Fitting a minibinder to a MarR family regulator

The surface covered here belongs to a MarR family transcriptional regulator from Myxococcota. It takes in parts of several helices, neighboring loops and the tail of the chain, mixing aromatic and small nonpolar side chains with positively charged arginines and lysines. Nothing below comes from a binding experiment: the structures and outcomes are all predictions.

The target sequence, which may be one domain of the protein: MPSKKPTSTTYADRGDVPMARLCAMAYRSLVDELHERLEARGYRGLKRSYGFVLLPARERTKTVSDVASEIGFTKQAASKLVESMRAAGYVELVANPADARSKLLRLTAAGERLLAQVEDIYRELEAEWAEVLGKRRLDALRGDLERILRARNEGALPGIRPGW

The starting binder, 86 residues long: GKSIENVDMEKIKKAKSIKEISDYLAEKLDKKQIPEFIKEKFGVTYSDEEKEEYTSPDYDPRDVFQMFYLLDEDGKLQDALDDLKL

A model of the two together, with the target as the first chain:
Amino acid sequence: MPSKKPTSTTYADRGDVPMARLCAMAYRSLVDELHERLEARGYRGLKRSYGFVLLPARERTKTVSDVASEIGFTKQAASKLVESMRAAGYVELVANPADARSKLLRLTAAGERLLAQVEDIYRELEAEWAEVLGKRRLDALRGDLERILRARNEGALPGIRPGW
Amino acid sequence: GKSIENVDMEKIKKAKSIKEISDYLAEKLDKKQIPEFIKEKFGVTYSDEEKEEYTSPDYDPRDVFQMFYLLDEDGKLQDALDDLKL
Repeated sequence: MPSKKPTSTTYADRGDVPMARLCAMAYRSLVDELHERLEARGYRGLKRSYGFVLLPARERTKTVSDVASEIGFTKQAASKLVESMRAAGYVELVANPADARSKLLRLTAAGERLLAQVEDIYRELEAEWAEVLGKRRLDALRGDLERILRARNEGALPGIRPGW
Repeated sequence: GKSIENVDMEKIKKAKSIKEISDYLAEKLDKKQIPEFIKEKFGVTYSDEEKEEYTSPDYDPRDVFQMFYLLDEDGKLQDALDDLKL
């Protein structure tokens, strides 16, 4: 499916686009293109909200309540998101050895493959940016962004949340 | 009564999470007004089936905005919410 139809942007004019808006435009472009290429690879019906769960679930098993707290949703909404992802085959709920009443969220093999596709597509998109900028400039841009982010976060990169 | 006109968009802009938006809208609007608020303020529409399901008695009013947010496949609602902050 083609990416979202561009609306008339008030920032496309010649002038100083604020850095925050420019970064938002770049991020939105990358994410739109990611989803477009995922659809072309057969991943249909993906919700944008799936990304809020996939990466954290790879690192460590979490309860649905943990997910809700981390992403800023109610427990009911987080439950519906997790169930949608389970029904799509990307996550599973497994027994919690520390508490028999709760279950832990874990990626399935299909969920791991989806994340691998995401990483591959971002590598493709960054290679395309390198066609425009050159690899040295792209690497410098990445380093400069990390340097700024760490300087504003006591040396660490900030966590990723829904754009809130 | 409750009206879309009474929603303070600064509260939406300053919210720290989707849950905060959902709680605030449930305070200011009836469930069936929430998808109309999204249409009016953010230009996103939903099918009659989606509106009927997520505004039914099965859903706590404080969850309704989040349920519509979770339907977002093309990023239009997220983009509109982000644009409030830019």

Each step alters the working design, the best version so far, and is compared with it. Changes are always in the binder, and target residues are labeled as such.

The first step is D83E, in the binder's sixth helix, where D83 forms a salt bridge with target R28. The change is disfavored by the calculation. E83 finds no stable partner, so the extra carbon seems to carry the charge out of position.

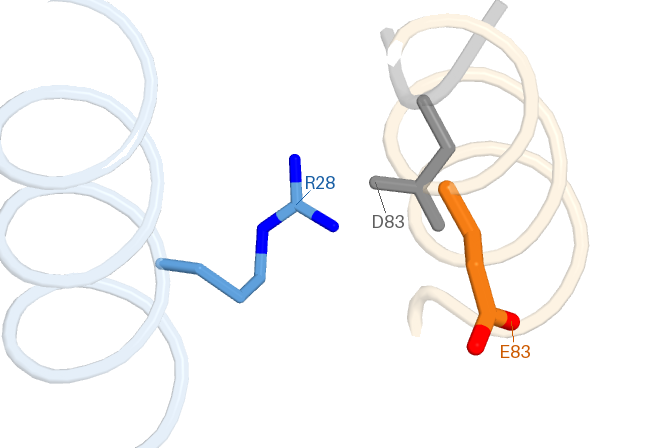
D83E near target R28, with the old side chain in gray, the new one in orange and target residues in blue. In every panel, a dashed line is a polar contact in that particular model; the description keeps to bonds found in a majority of the models.

Next comes Q78I/K85F, in the same helix. Q78 only grazes target G163 and W164, while K85 lies against W164. The result is a large predicted loss, and the binder can no longer be placed reliably on the target. More hydrophobic side chains near a tryptophan sound reasonable, but there is no dependable model to show which change causes trouble.

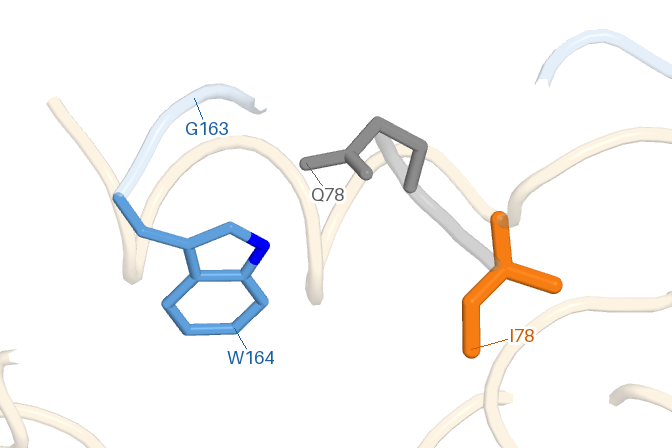
Q78I beside target G163 and W164, with the variant laid onto the earlier design's pose.

Q78R/D83N alters the same lightly engaged glutamine and the aspartate paired with target R28. It comes out far behind in the prediction, with an uncertain placement. Adding a positive charge and removing a negative one may both be unwelcome near the target's arginines.

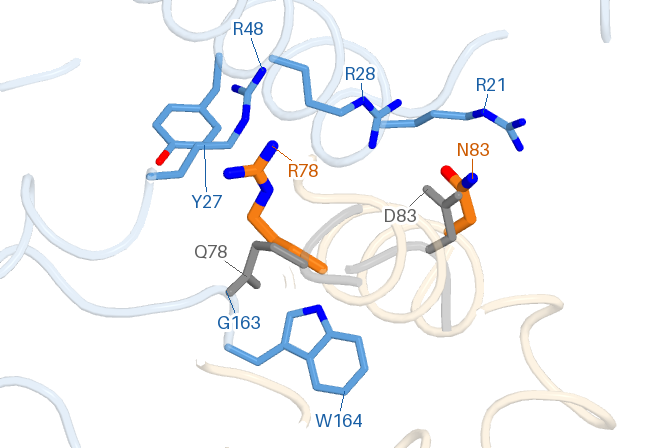
Q78R/D83N with target R21, Y27, R28, R48, G163 and W164.

Q78V/L86Y combines a valine at that glutamine's position with a tyrosine at the binder's tip, where L86 rests against target R21 and hydrogen-bonds to it through the backbone. The calculation strongly disfavors the pair and cannot settle on a binding arrangement. All these paired changes replace Q78, which casts suspicion on that position without isolating it.

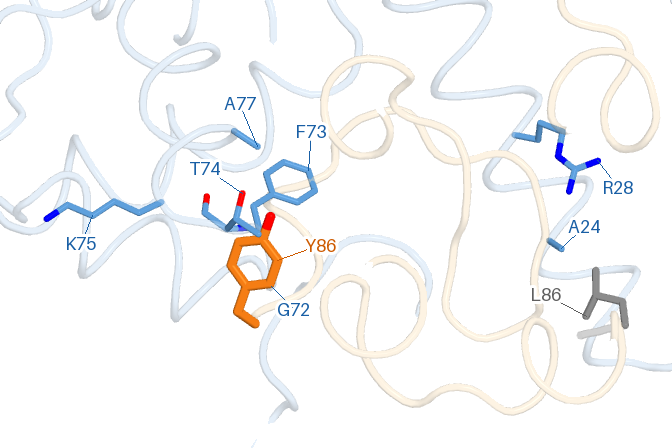
L86Y, with the variant laid onto the earlier design's pose, shown with target residues including A24, R28 and F73.

L71F/D83E changes a leucine in the fifth helix that just reaches target K47, along with the aspartate that pairs with target R28. This is a predicted gain, and it becomes the working design. F71 fits against target K47, K80 and S84, where the lysines' hydrocarbon stems can cradle a ring. E83 now pairs with target R21, and the binder's D82 takes over target R28, although some backbone hydrogen bonds to target R48 go. Since D83E alone was a loss, F71 probably drives the gain, perhaps also by shifting the fit so that E83 finds a partner.

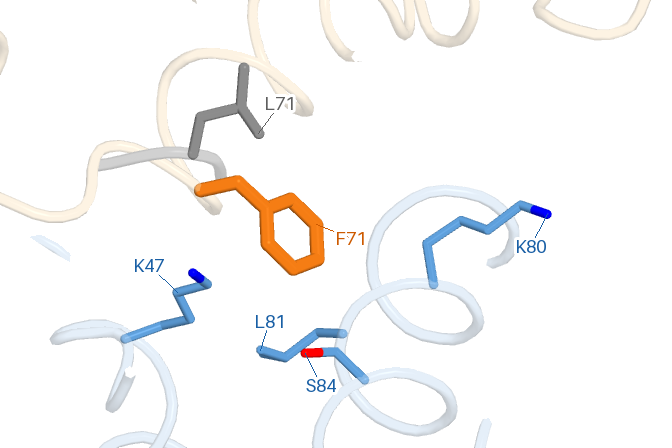
L71F with target K47, K80, L81 and S84.

D63N/E73Q neutralizes two acids. D63, in the fifth helix, hydrogen-bonds to target T74 and leans on T74 and Q76, while E73, in the following loop, skims target G45, K47 and R48. The pair is inferior by the score. N63 hydrogen-bonds to both T74 and Q76 of the target and Q73 stays peripheral, but the binder's Y59 leaves target K80. The added hydrogen bond may not repay the loss of negative charge against a basic surface.

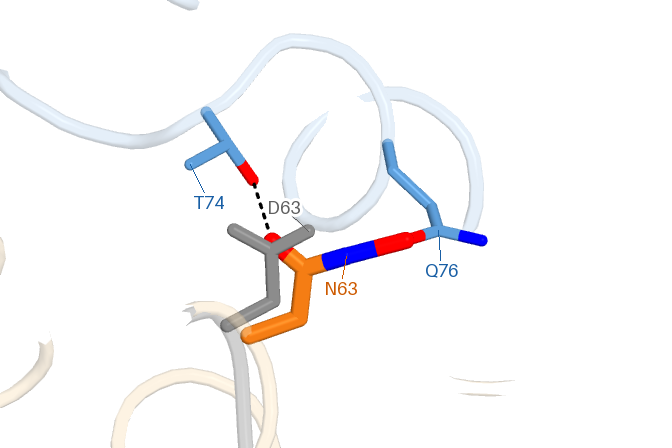
D63N with target T74 and Q76.

In M67Q/L81K, the outgoing residues are a fifth-helix methionine lying on target A77 and K80 and a sixth-helix leucine lying on target W164. The predicted loss is large, and no trustworthy complex emerges. Both changes put polar groups at nonpolar contacts, so either could be responsible.

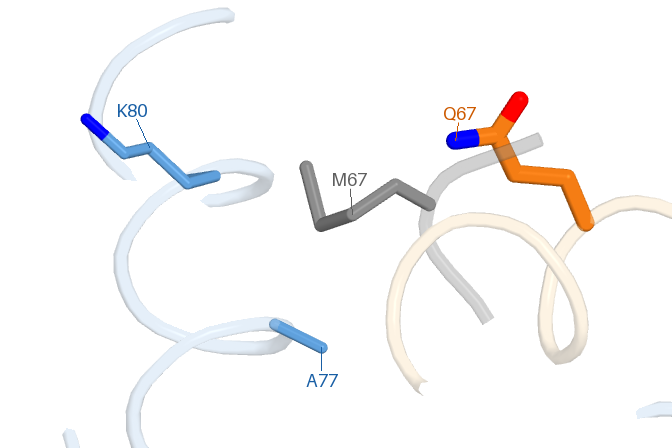
M67Q near target A77 and K80, with the variant laid onto the earlier design's pose.

D63L/L70M stays within the fifth helix. D63 hydrogen-bonds to target T74, and L70 covers target F73 and A77, with a backbone bond to target S49. The variant is far inferior by the score. M70 keeps those contacts and adds target L81, while L63 touches target Q76 and A77 but cannot make the bond to T74. The binder's Q66 and M67 also lose packing. The missing polar anchor is a plausible cause, though the changes are not separated.

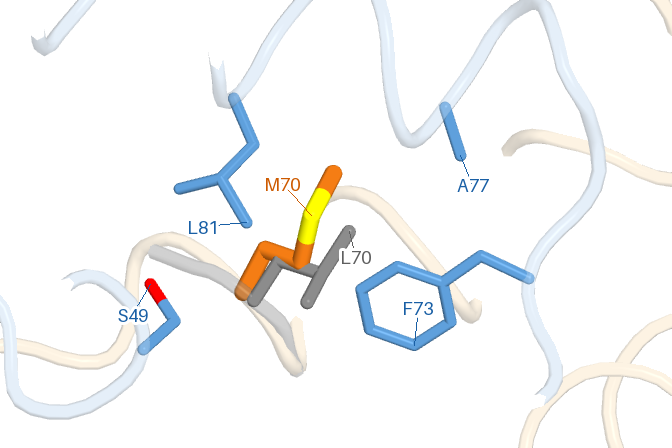
L70M with target S49, F73, A77 and L81.

M67L returns to the methionine on target A77 and K80, this time alone. It comes out ahead in the prediction and is carried forward. L67 has the same partners, but now the binder's E53 forms a salt bridge with target K80, which the binder's Y59 vacates, and the binder's L70 reaches target L81. A shorter, less flexible hydrophobic side chain may let its neighbors settle better.

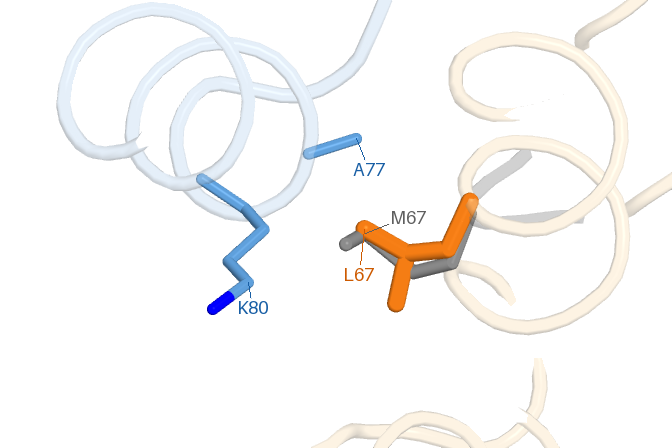
M67L with target A77 and K80.

D58K reverses a charge in the loop before the fifth helix, where the backbone of D58 hydrogen-bonds to target Q76. The calculation favors it, and K58 joins the working design. The lysine only brushes target Q76. Elsewhere the binder's I18 gains target P162, and its Q66 loses target A77. These contacts do not readily explain the gain, so the effect may be indirect.

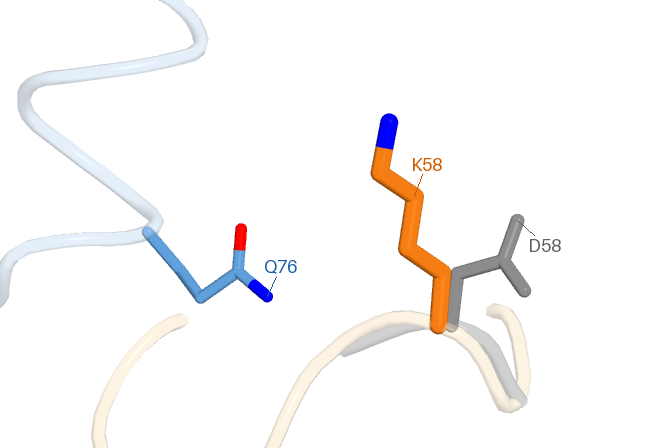
D58K with target Q76.

L67I moves the branch point of the side chain that sits on target A77 and K80. The two designs are about level by the score, and leucine stays. I67 keeps target A77 and gives up K80, which the binder's Y54 now touches. Gains and losses nearby seem to cancel, suggesting that either compact aliphatic residue serves.

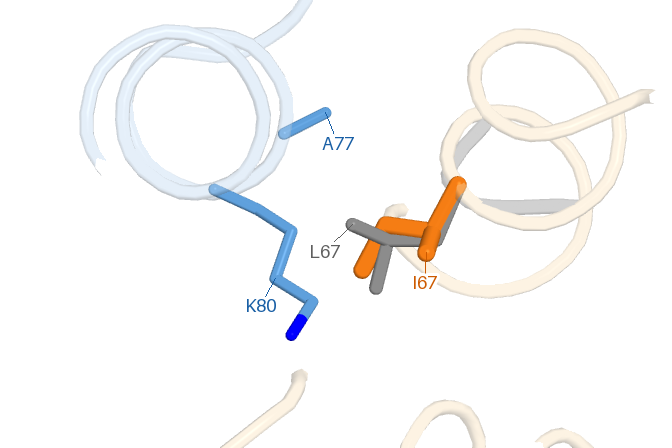
L67I with target A77 and K80.

L70I/L86S alters the leucine nestled among target S49, F73, A77 and L81, plus the terminal leucine whose backbone bonds to target R21. A predicted loss follows. I70 keeps most of its contacts but no longer packs against target S49, and S86 lets go of target R21, merely approaching target S8. Either the altered shape at 70 or the loosened tip could account for it.

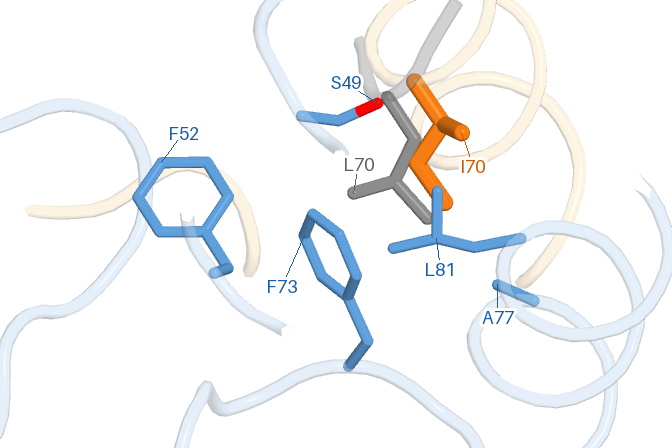
L70I with target S49, F52, F73, A77 and L81.

L67F/D82W brings in two aromatics, replacing the leucine on target A77 and K80 and the sixth-helix aspartate paired with target R28. This variant comes out behind in the prediction. F67 extends to target Q76 and W82 rests on target A24, but the salt bridge is gone, as is a hydrogen bond from the binder's Q66 to target T74. The added bulk seems a poor trade for those polar links.

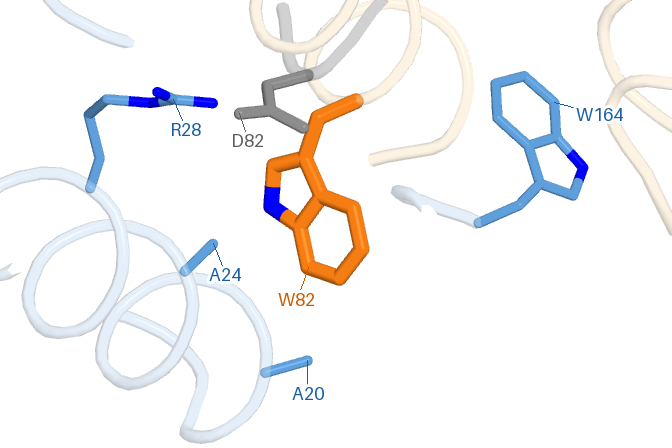
D82W with target A20, A24, R28 and W164.

Y69N replaces a fifth-helix tyrosine that lies against target F73 and P162 and hydrogen-bonds to the backbone of target G163. It is heavily disfavored by the calculation. N69 hardly reaches target F73, and the binder's I18 and I21 both come away from target W164. The tyrosine probably holds the target's tail against the binder, a job that asparagine is too short to do.

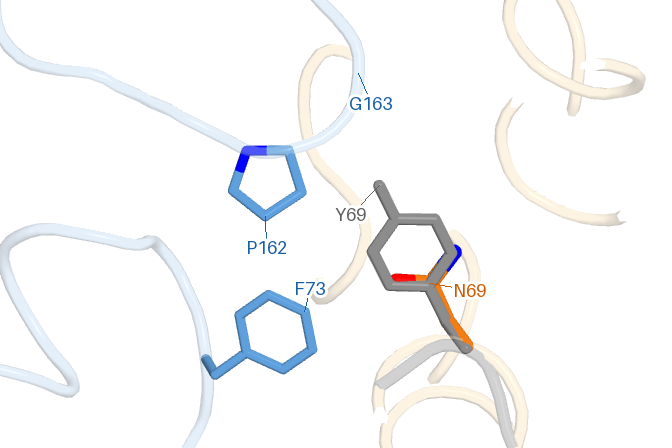
Y69N with target F73, P162 and G163.

D74L changes a residue in the loop between the fifth and sixth helices that has only glancing contact with target R48. The prediction puts it far behind. L74 is just as marginal, and the binder loses contacts with target T74, Q76 and P162. The local contacts do not explain a loss this large, but the aspartate may shape the loop or offer a helpful charge near the arginine.

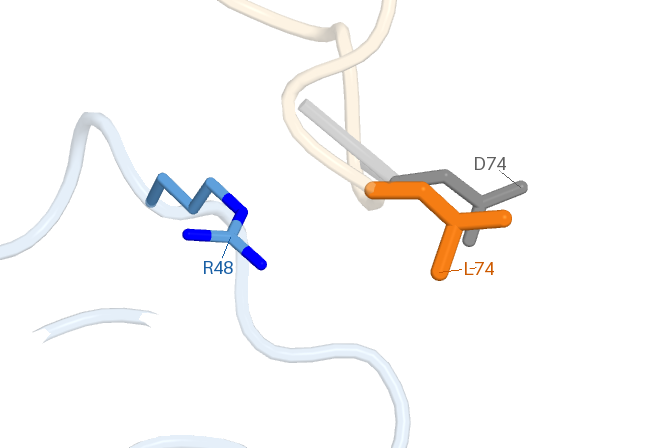
D74L with target R48.

Q78E adds a charge to the sixth-helix glutamine, which in the working design now rests against target R28. It is inferior by the score. E78 does form a salt bridge with that arginine, but the binder's D82 loses its own. The bridge has only moved, and another acid may crowd a helix already rich in them.

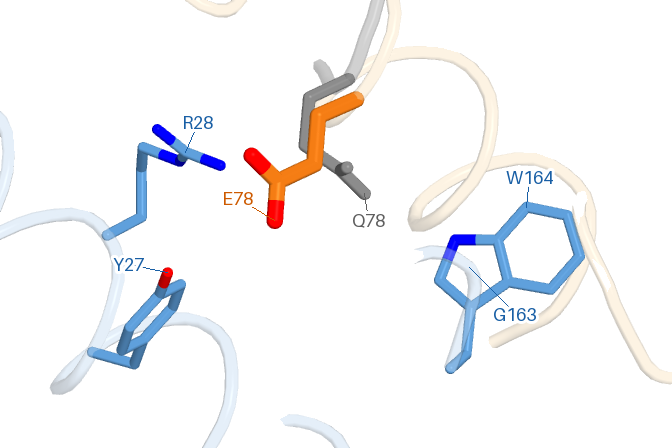
Q78E with target Y27, R28, G163 and W164.

K16Y swaps a loop lysine on the fringe of target R161 and W164 for an aromatic. The outcome is a predicted loss. Y16 makes only faint contact with target G163 and W164, while the binder's I18 and Y69 both lose target P162. The ring appears to disturb the target's tail without gaining a hold on it.

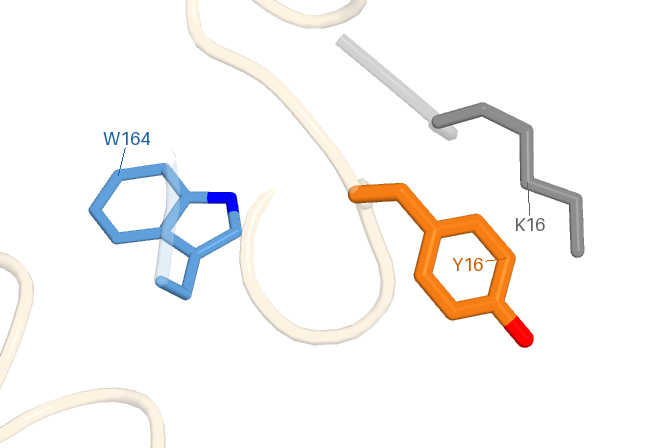
K16Y with target W164.

I18M changes a second-helix isoleucine in contact with target F73, P162, G163 and W164. The calculation disfavors it. M18 keeps the target's aromatic residues but loses P162 and G163, suggesting that the branched isoleucine fills this corner better than a flexible, unbranched chain.

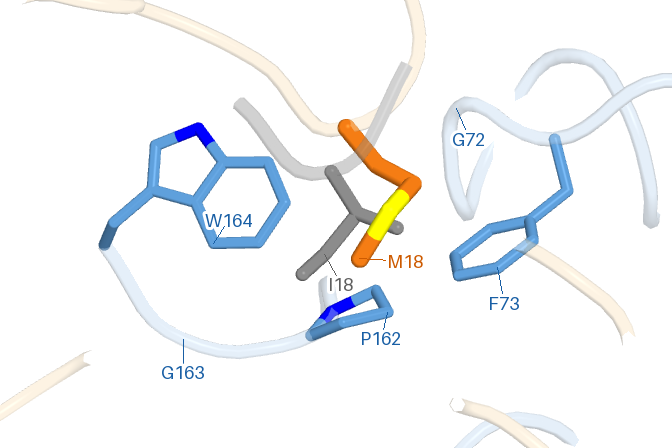
I18M with target G72, F73, P162, G163 and W164.

The best design overall carries D58K/M67L/L71F/D83E. It comes out far ahead of the start in the prediction, and its interface is modelled with confidence.

Its sequence: GKSIENVDMEKIKKAKSIKEISDYLAEKLDKKQIPEFIKEKFGVTYSDEEKEEYTSPKYDPRDVFQLFYLFDEDGKLQDALDELKL

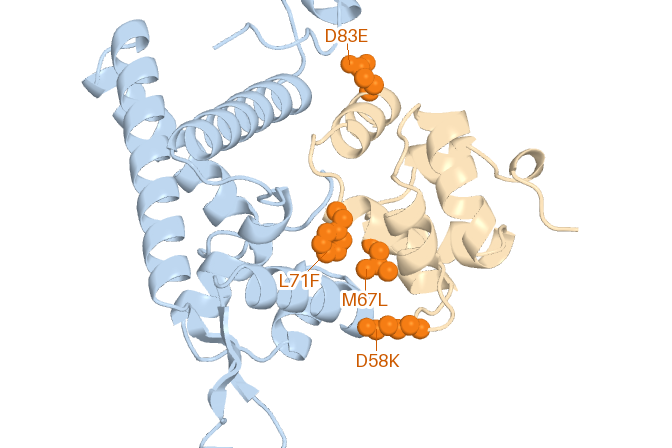
The final complex, with the target in pale blue, the binder in pale orange and side chains that differ from the start as orange spheres.

Against this target, the predictions favor a hydrophobic face on the binder's fifth helix: leucine or isoleucine at 67 over target A77, leucine at 70 against target F73, A77 and L81, and phenylalanine at 71 among target K47, K80, L81 and S84. They also favor a firm hold on the target's tail, with tyrosine at 69 and isoleucine at 18 joining it to target F73, and the binder's I21, L81 and K85 lying against target W164.

Around this core, the favored design uses polar and mostly acidic side chains. The binder's D63 and Q66 hydrogen-bond to target T74, and its E53, E73, D82 and E83 pair with target K80, K47, R28 and R21, respectively. E83 succeeds only in the company of F71, and charge is no blanket rule, since lysine is preferred at 58 and glutamine beats glutamate at 78.

The predictions argue against shrinking Y69, making D74 hydrophobic, or putting tyrosine at 16 or methionine at 18. Less firmly, because the evidence comes from paired changes, they discourage polar residues at binder positions 67 and 81 and giving up the acids at 63, 73 and 82.